# Designing a minibinder against a HicB family antitoxin

The target was a type II toxin-antitoxin system HicB family antitoxin from unclassified Candidatus Micrarchaeota.

Target sequence: MRMFGFSVVIFPEAGSYSAWCPDLDVASQGDTLEEAIANLKEALELHVECLSPSELQEIRKRQGTKLMTTIEIPVSN

Starting binder sequence: PSDVEIAEEVLRSSLSTLVRALILAERIVRDPGFAEAVRRAAAKYPGDEQIKTAGKLAEKIAELPREKREFIKRGVLALQ

In silico complex, binder last:
């Protein structure tokens, strides 16, 4: 068994949470944060099951080298 | 257009793999025979890994309970 890491971005909504994985452009939603994450995980698992060996190799190459940051830009008033 | 041509149009679109699979899955749910059209359309492009993935994913999504399909659809729509 091999564990792959995937990035998750959460967007709180009115009454729900949207979850997005930019690595595969997969999305889901839930009524709670925990549910949104669980639903996204399930959708990701289905997506990964369908990937070809070459597609999976591309994802494997990106394991362990991810960085997250923010940048600031000027915005007109 | 034929079912194969309809499936082919979706598989070749610029939409993400998941969005293509969702569109095809909704049709498969209403018309299970459409799954064969998806497989035949994808077979026209054997070197296109994303088309193959989208076609396989469509069938797996169509097999999900309706509630699970709806959460995926809602997530996609919320991010547009």
């Amino acid at each position: 068994m091999r564990m792959f890491g995937f990035s998750v971005v959460i967007f709180p909504e009115a009454g729900s949470y949207s979850a997005w994985c930019p690595d595969l452009d997969v999305a889901s939603q839930g009524d709670t944060l925990e549910e949104a994450i669980a639903n996204l995980k399930e959708a990701l698992e289905l997506h990964v099951e369908c990937l070809s060996p070459s597609e999976l190799q591309e994802i494997r190459k990106r394991q362990g080298t991810k960085l997250m940051t923010t940048i600031e830009i000027p915005v007109s008033n | 257009p034929s079912d194969v041509e309809i499936a082919e149009e979706v598989l070749r679109s610029s939409l993400s793999t998941l969005v293509r699979a969702l569109i095809l899955a909704e049709r498969i749910v209403r018309d299970p025979g459409f799954a064969e059209a998806v497989r035949r359309a994808a077979a026209k492009y054997p070197g296109d890994e994303q088309i193959k993935t989208a076609g396989k994913l469509a069938e797996k999504i169509a097999e999900l309970p309706r509630e699970k399909r709806e959460f995926i659809k809602r997530g996609v729509l919320a991010l547009q």

All structures and effects on binding described here were computed predictions rather than measurements.

## The binder's second, fourth and fifth helices

In trial 1, the binder was modified through R27Y, and its predicted affinity fell sharply. R27, in the binder's second helix, had made no stable contact with the target, yet with tyrosine there the complex could not be modelled reliably. The contacts did not explain the loss, and the starting design remained the running best.

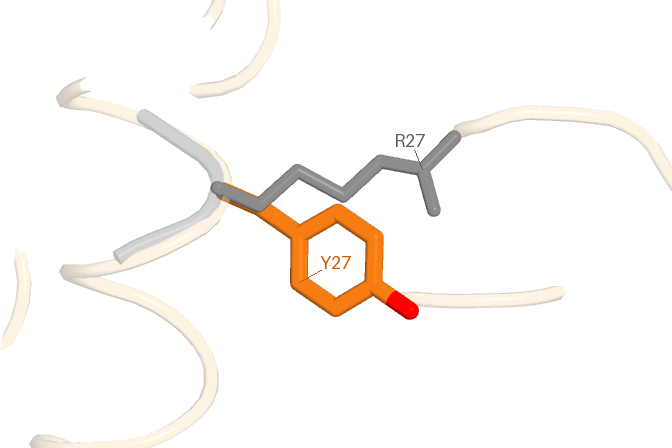
R27Y is overlaid on the earlier pose with no target residue near enough to draw; close-ups show old side chains in gray, new ones in orange and target residues in blue. Only one of the repeated predictions is pictured each time, with dashes for its possible hydrogen bonds; the description keeps to bonds found in a majority of the models.

The T53Q and L57Q variant of trial 2 lost much of its predicted affinity. In the binder's fourth helix, T53 had rested against target C50 and L51 and hydrogen-bonded to the C50 backbone and to E55. Binder L57 had lain against target L46, H47 and C50. The variant could not be placed with confidence. Long, polar glutamines probably suited this largely nonpolar patch poorly, although neither replacement was tested alone.

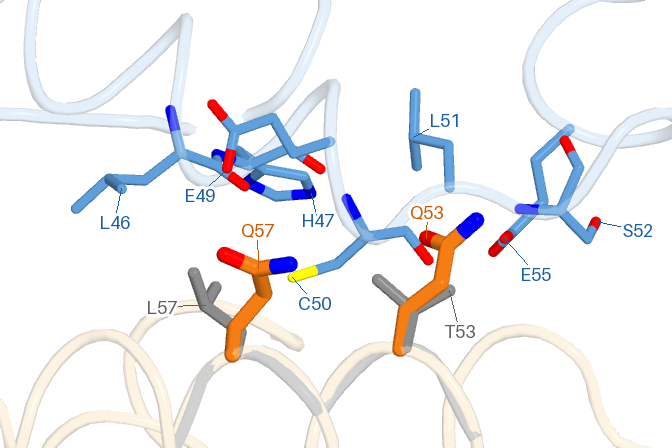
T53Q and L57Q are overlaid on the earlier pose beside target L46, H47, C50, L51 and E55.

Against the running best, the K60N and A78D variant of trial 3 lost heavily on predicted affinity. K60, in the binder's fourth helix, had touched target L46 and C50 and formed a salt bridge with target E49. A78, in the fifth, had only grazed target E13, S18 and Q29. No dependable complex emerged. Asparagine may have been too short to replace lysine, or aspartate may have been repelled by target E13.

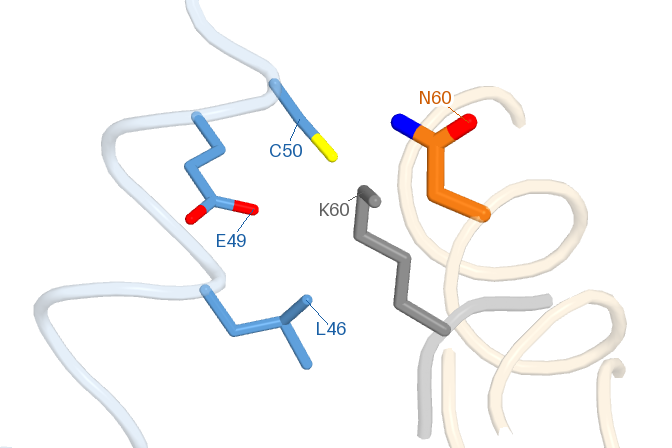
K60N is shown with target L46, E49 and C50.

In trial 4, the effect of G33R and F71R on predicted binding was strongly positive. Position 33, in the binder's third helix, had no lasting target contact before or after. In the fifth helix, F71 had lain against target Q29 and G30, with a backbone-to-backbone hydrogen bond to Q29. R71 kept that bond and the Q29 packing, added another hydrogen bond to Q29, and formed salt bridges with target D31 and E35. Elsewhere, binder E67 no longer sat near the like-charged target E35, and binder K68 stopped packing against target E42.

Pairing a positive side chain with this acidic patch was the likeliest source of the gain, though a contribution from G33R could not be excluded. Both replacements were carried forward.

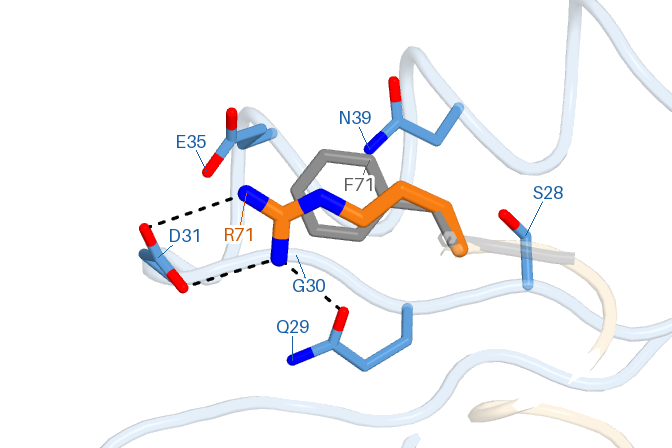
F71R is shown with target Q29, G30, D31 and E35.

With K60R, in trial 5, the modelled binder appeared to bind the target more tightly. Arginine retained the packing against target L46 and the salt bridge with target E49, but gave up the contact with C50. Both side chains offer a nonpolar stem and a positive tip, and the contacts did not reveal why arginine did better. K60R joined the running best.

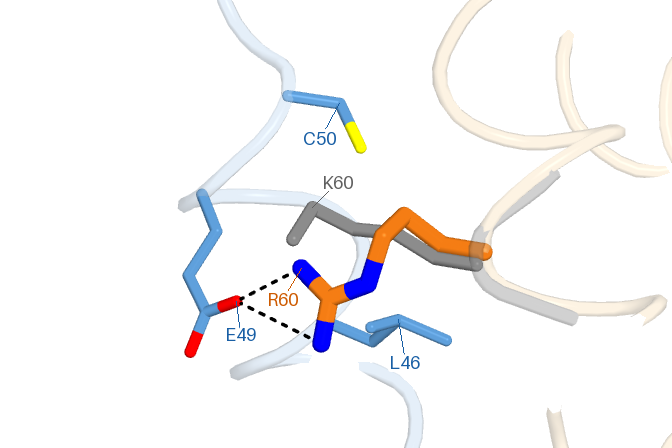
K60R is shown with target L46, E49 and C50.

## Around the target strand from D25 to G30

With L18E and R71W, in trial 6, the binder was predicted to hold the target far less firmly. L18, in the binder's second helix, had touched target V26. Glutamate kept that contact, reached target A27 and hydrogen-bonded to its backbone, while binder S16 came against target D25. Binder W71 preserved the backbone bond to target Q29 and spread over Q29, G30, D31 and N39, but the salt bridges were gone. Broader packing apparently could not make up for the lost charge pairing, for a carboxylate in nonpolar surroundings, or for both.

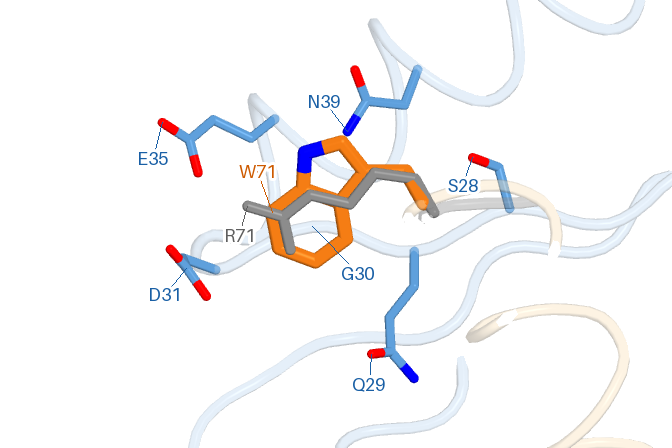
R71W is shown with target Q29, G30, D31, E35 and N39.

In trial 7, the binder was modified through L18W, and its predicted affinity rose. Where leucine had reached only target V26, tryptophan spanned D25 and V26 on the target's strand and A43 and H47 on its helix. Binder S16 gained packing and a hydrogen bond with target D25, while binder I72 lost contact with target A43. The broad indole ring probably filled the space between strand and helix more completely. L18W was carried forward.

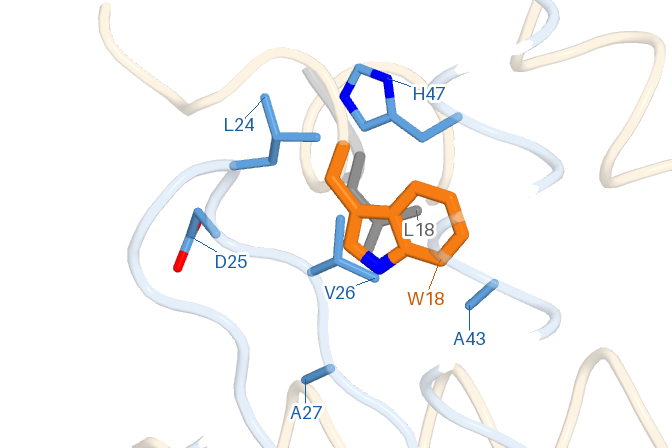
L18W is shown with target D25, V26, A43 and H47.

The W18Y and V19H variant of trial 8 lost predicted affinity. Tyrosine still met target D25, V26 and H47 and added a hydrogen bond to the A27 backbone, but it did not reach A43. At binder position 19, histidine hydrogen-bonded to target D25, which valine had only brushed. The new polar bonds may have been worth less than the indole's fuller packing, though the two replacements were not separated.

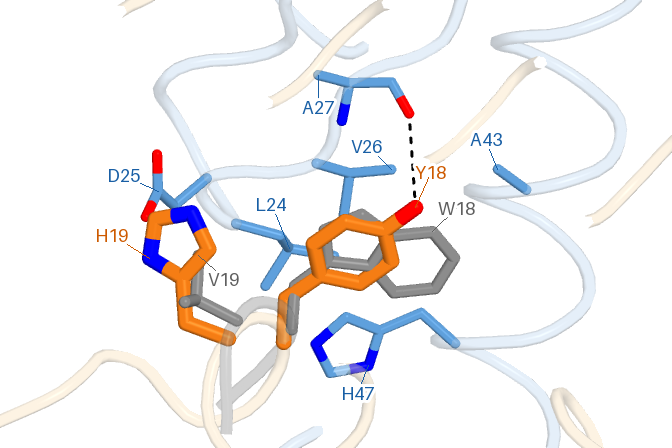
W18Y and V19H are shown with target D25, V26, A27, A43 and H47.

Against the running best, the S16K variant of trial 9 lost on predicted affinity. In the loop before the binder's second helix, lysine exchanged serine's hydrogen bond and packing with target D25 for a salt bridge. Binder W18 gained a hydrogen bond to target H47 but left D25. Binder T17 lost its contact with target H47, and binder T53 its bond to the target C50 backbone. The longer side chain may have paired its charge at the expense of the surrounding fit.

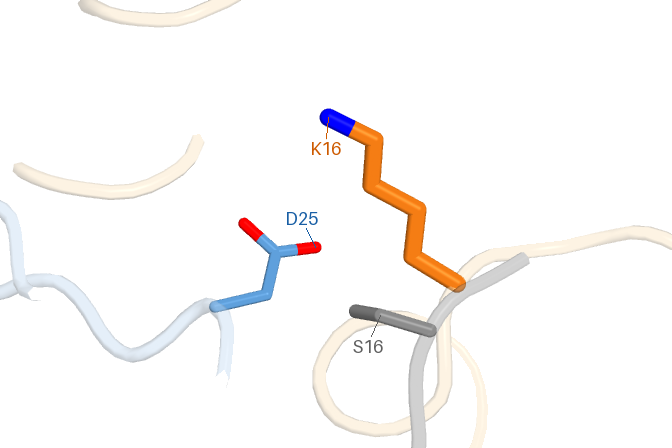
S16K is shown with target D25.

In trial 10, the effect of R71E on predicted binding was strongly negative. Glutamate touched and hydrogen-bonded to target N39, but the salt bridges and the bonds to target Q29 disappeared, and its negative charge lay near target E35. Binder S16 and T17 also lost their contacts, although binder W18 bonded to target H47 and binder L79 reached target A27. This single replacement supported the inference that the acidic patch favored a positive partner.

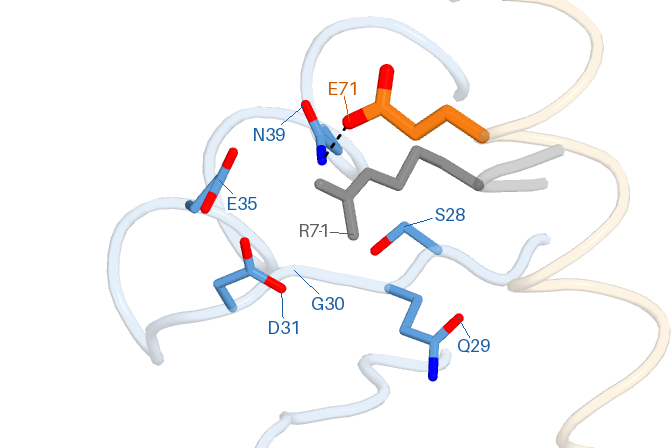
R71E is shown with target Q29, D31, E35 and N39.

## Along the target helix and its neighboring strands

With T53N and R60M, in trial 11, the modelled binder appeared to bind far less tightly. Asparagine kept the hydrogen bond to target E55 but lost threonine's backbone bond to C50 and its packing against C50 and L51. Methionine lay against target L46, E49 and C50 but could not form a salt bridge. Binder S16 and T17 again disengaged as W18 bonded to target H47. Either the poorer fit at position 53 or the missing charge at position 60 could have contributed.

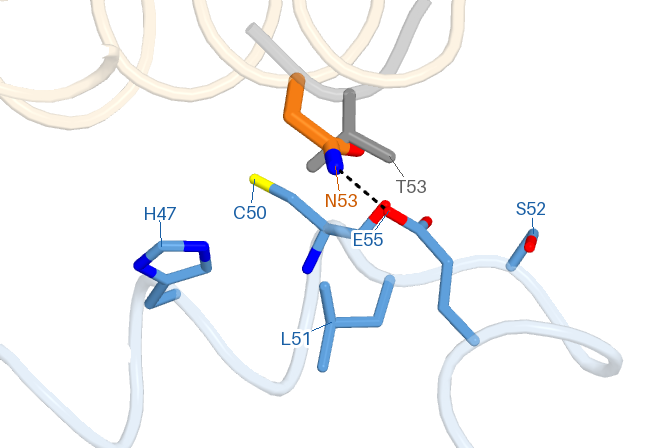
T53N is shown with target C50, L51 and E55.

With W18R and L77R, in trial 12, the binder was predicted to hold the target much less firmly. Binder W18 had bridged the target's strand and helix, whereas L77, in the binder's fifth helix, had made no persistent target contact. The variant yielded no trustworthy binding arrangement. Arginine may have been a poor substitute for the indole beside target V26 and A43, or a charge at position 77 may have disturbed the binder's own fold.

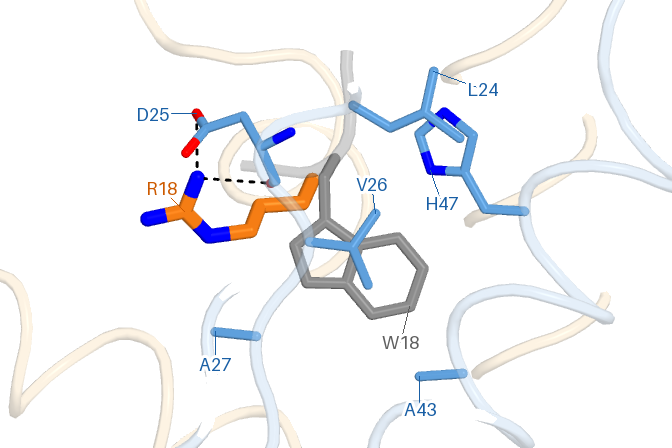
W18R is shown with target D25, V26, A43 and H47.

In trial 13, the binder was modified through K68I, and its predicted affinity fell steeply. K68, in the binder's fifth helix, had formed a salt bridge with target E42, while isoleucine scarcely reached N39 and E42. Binder S16 and T17 lost their contacts too. New packing of binder I72 and V76 against target A43 and A27, respectively, did not compensate, nor did a bond from binder W18 to target H47. The position seemed to need lysine's reach and charge.

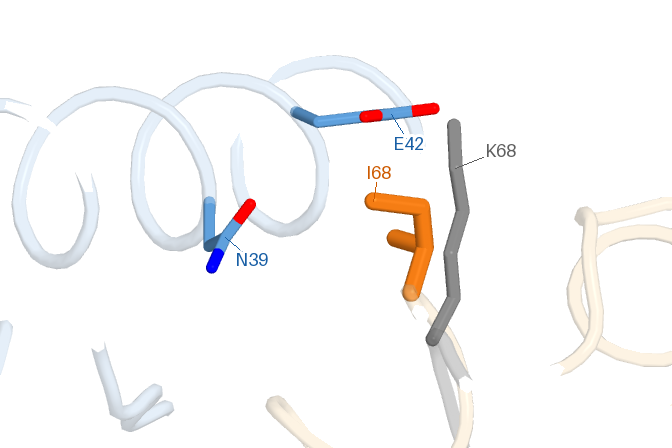
K68I is shown with target N39 and E42.

The S16N and A78H variant of trial 14 lost a great deal of predicted affinity. Asparagine kept a hydrogen bond to target D25 without serine's close packing. Histidine found no stable partner where alanine had skimmed target E13 and S18. Small residues may have suited both sites, but these modest contact changes did not explain so large a loss.

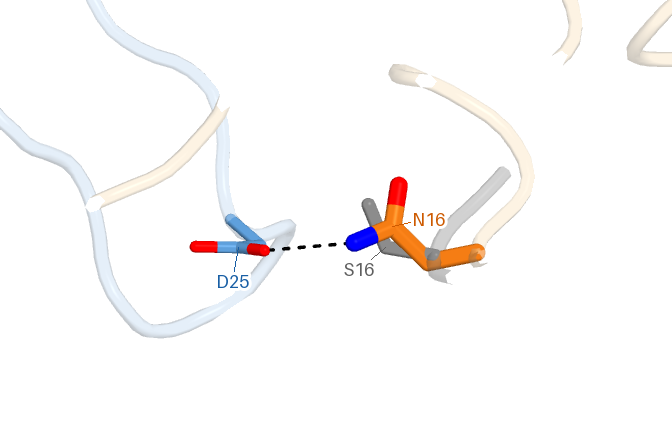
S16N is shown with target D25.

Against the running best, the Q50A and K68Y variant of trial 15 lost badly on predicted affinity. Q50, in the binder's fourth helix, had made only glancing contact with target E55, while binder K68 had paired with target E42. The variant's placement was too uncertain to assign contacts. Loss of that salt bridge was a plausible cause, consistent with K68I, although Q50A may have contributed.

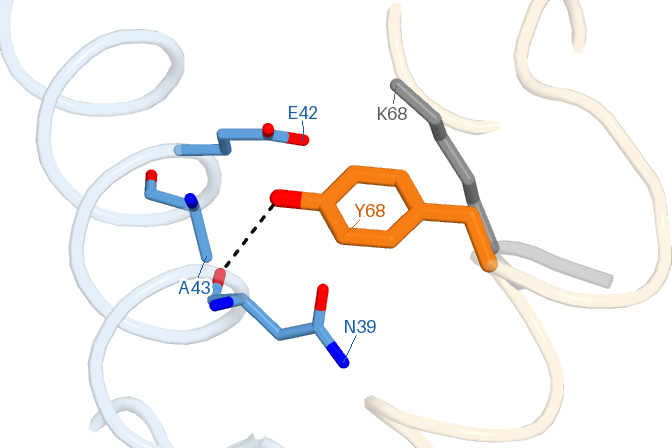
K68Y is shown with target N39, E42 and A43.

In trial 16, the effect of A42V and R60K on predicted binding was roughly neutral. Position 42, in the binder's third helix, made no sustained target contact with either side chain. Binder K60 still touched target L46 but lacked the salt bridge to target E49. Unless A42V masked a loss, neither arginine nor that bridge seemed essential. The running best was left unchanged.

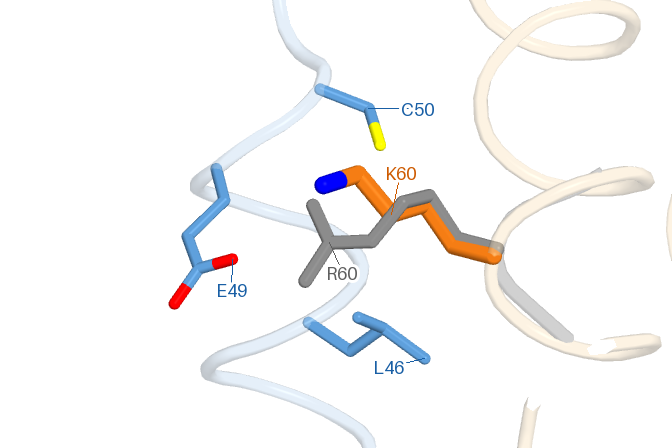
R60K is shown with target L46, E49 and C50.

## The interface as a whole

The best design came from trial 7 and carried L18W, G33R, K60R and F71R. It was predicted to bind far better than the starting design, with a confidently modelled interface.

Final binder sequence: PSDVEIAEEVLRSSLSTWVRALILAERIVRDPRFAEAVRRAAAKYPGDEQIKTAGKLAERIAELPREKRERIKRGVLALQ

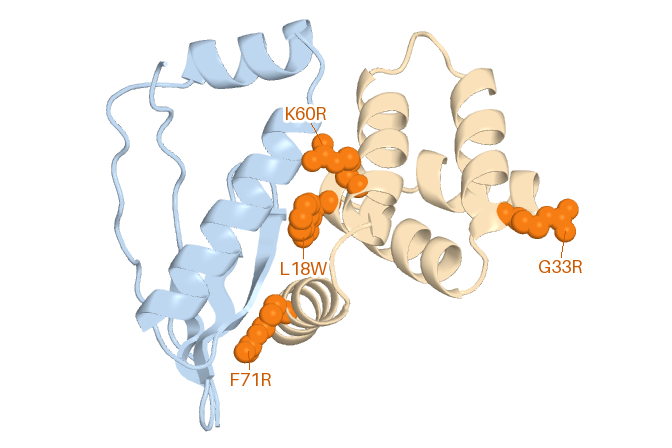
The final complex is shown with the target in pale blue, the binder in pale orange and the side chains that differ from the start as orange spheres.

The predictions favored a large aromatic residue at binder position 18, best tryptophan, between target V26, A43 and H47. They also favored long, positive side chains facing the target's acids: arginine at binder position 71 for D31 and E35, lysine at 68 for E42, and arginine or perhaps lysine at 60 beside L46 and E49. A small serine at binder position 16 suited target D25, while binder T53 and L57, changed only in pairs of replacements, appeared to suit the surface around target C50. Other contacts, including binder L79 against target F11 and W20, went untested.

The predictions disfavored removing the positive charge at binder position 68 or 71 and lengthening the side chain at 16. Variants with a charge at 18 or larger polar residues at 53 and 57 also fared poorly. An added hydrogen bond or salt bridge was not enough when close packing was lost in exchange.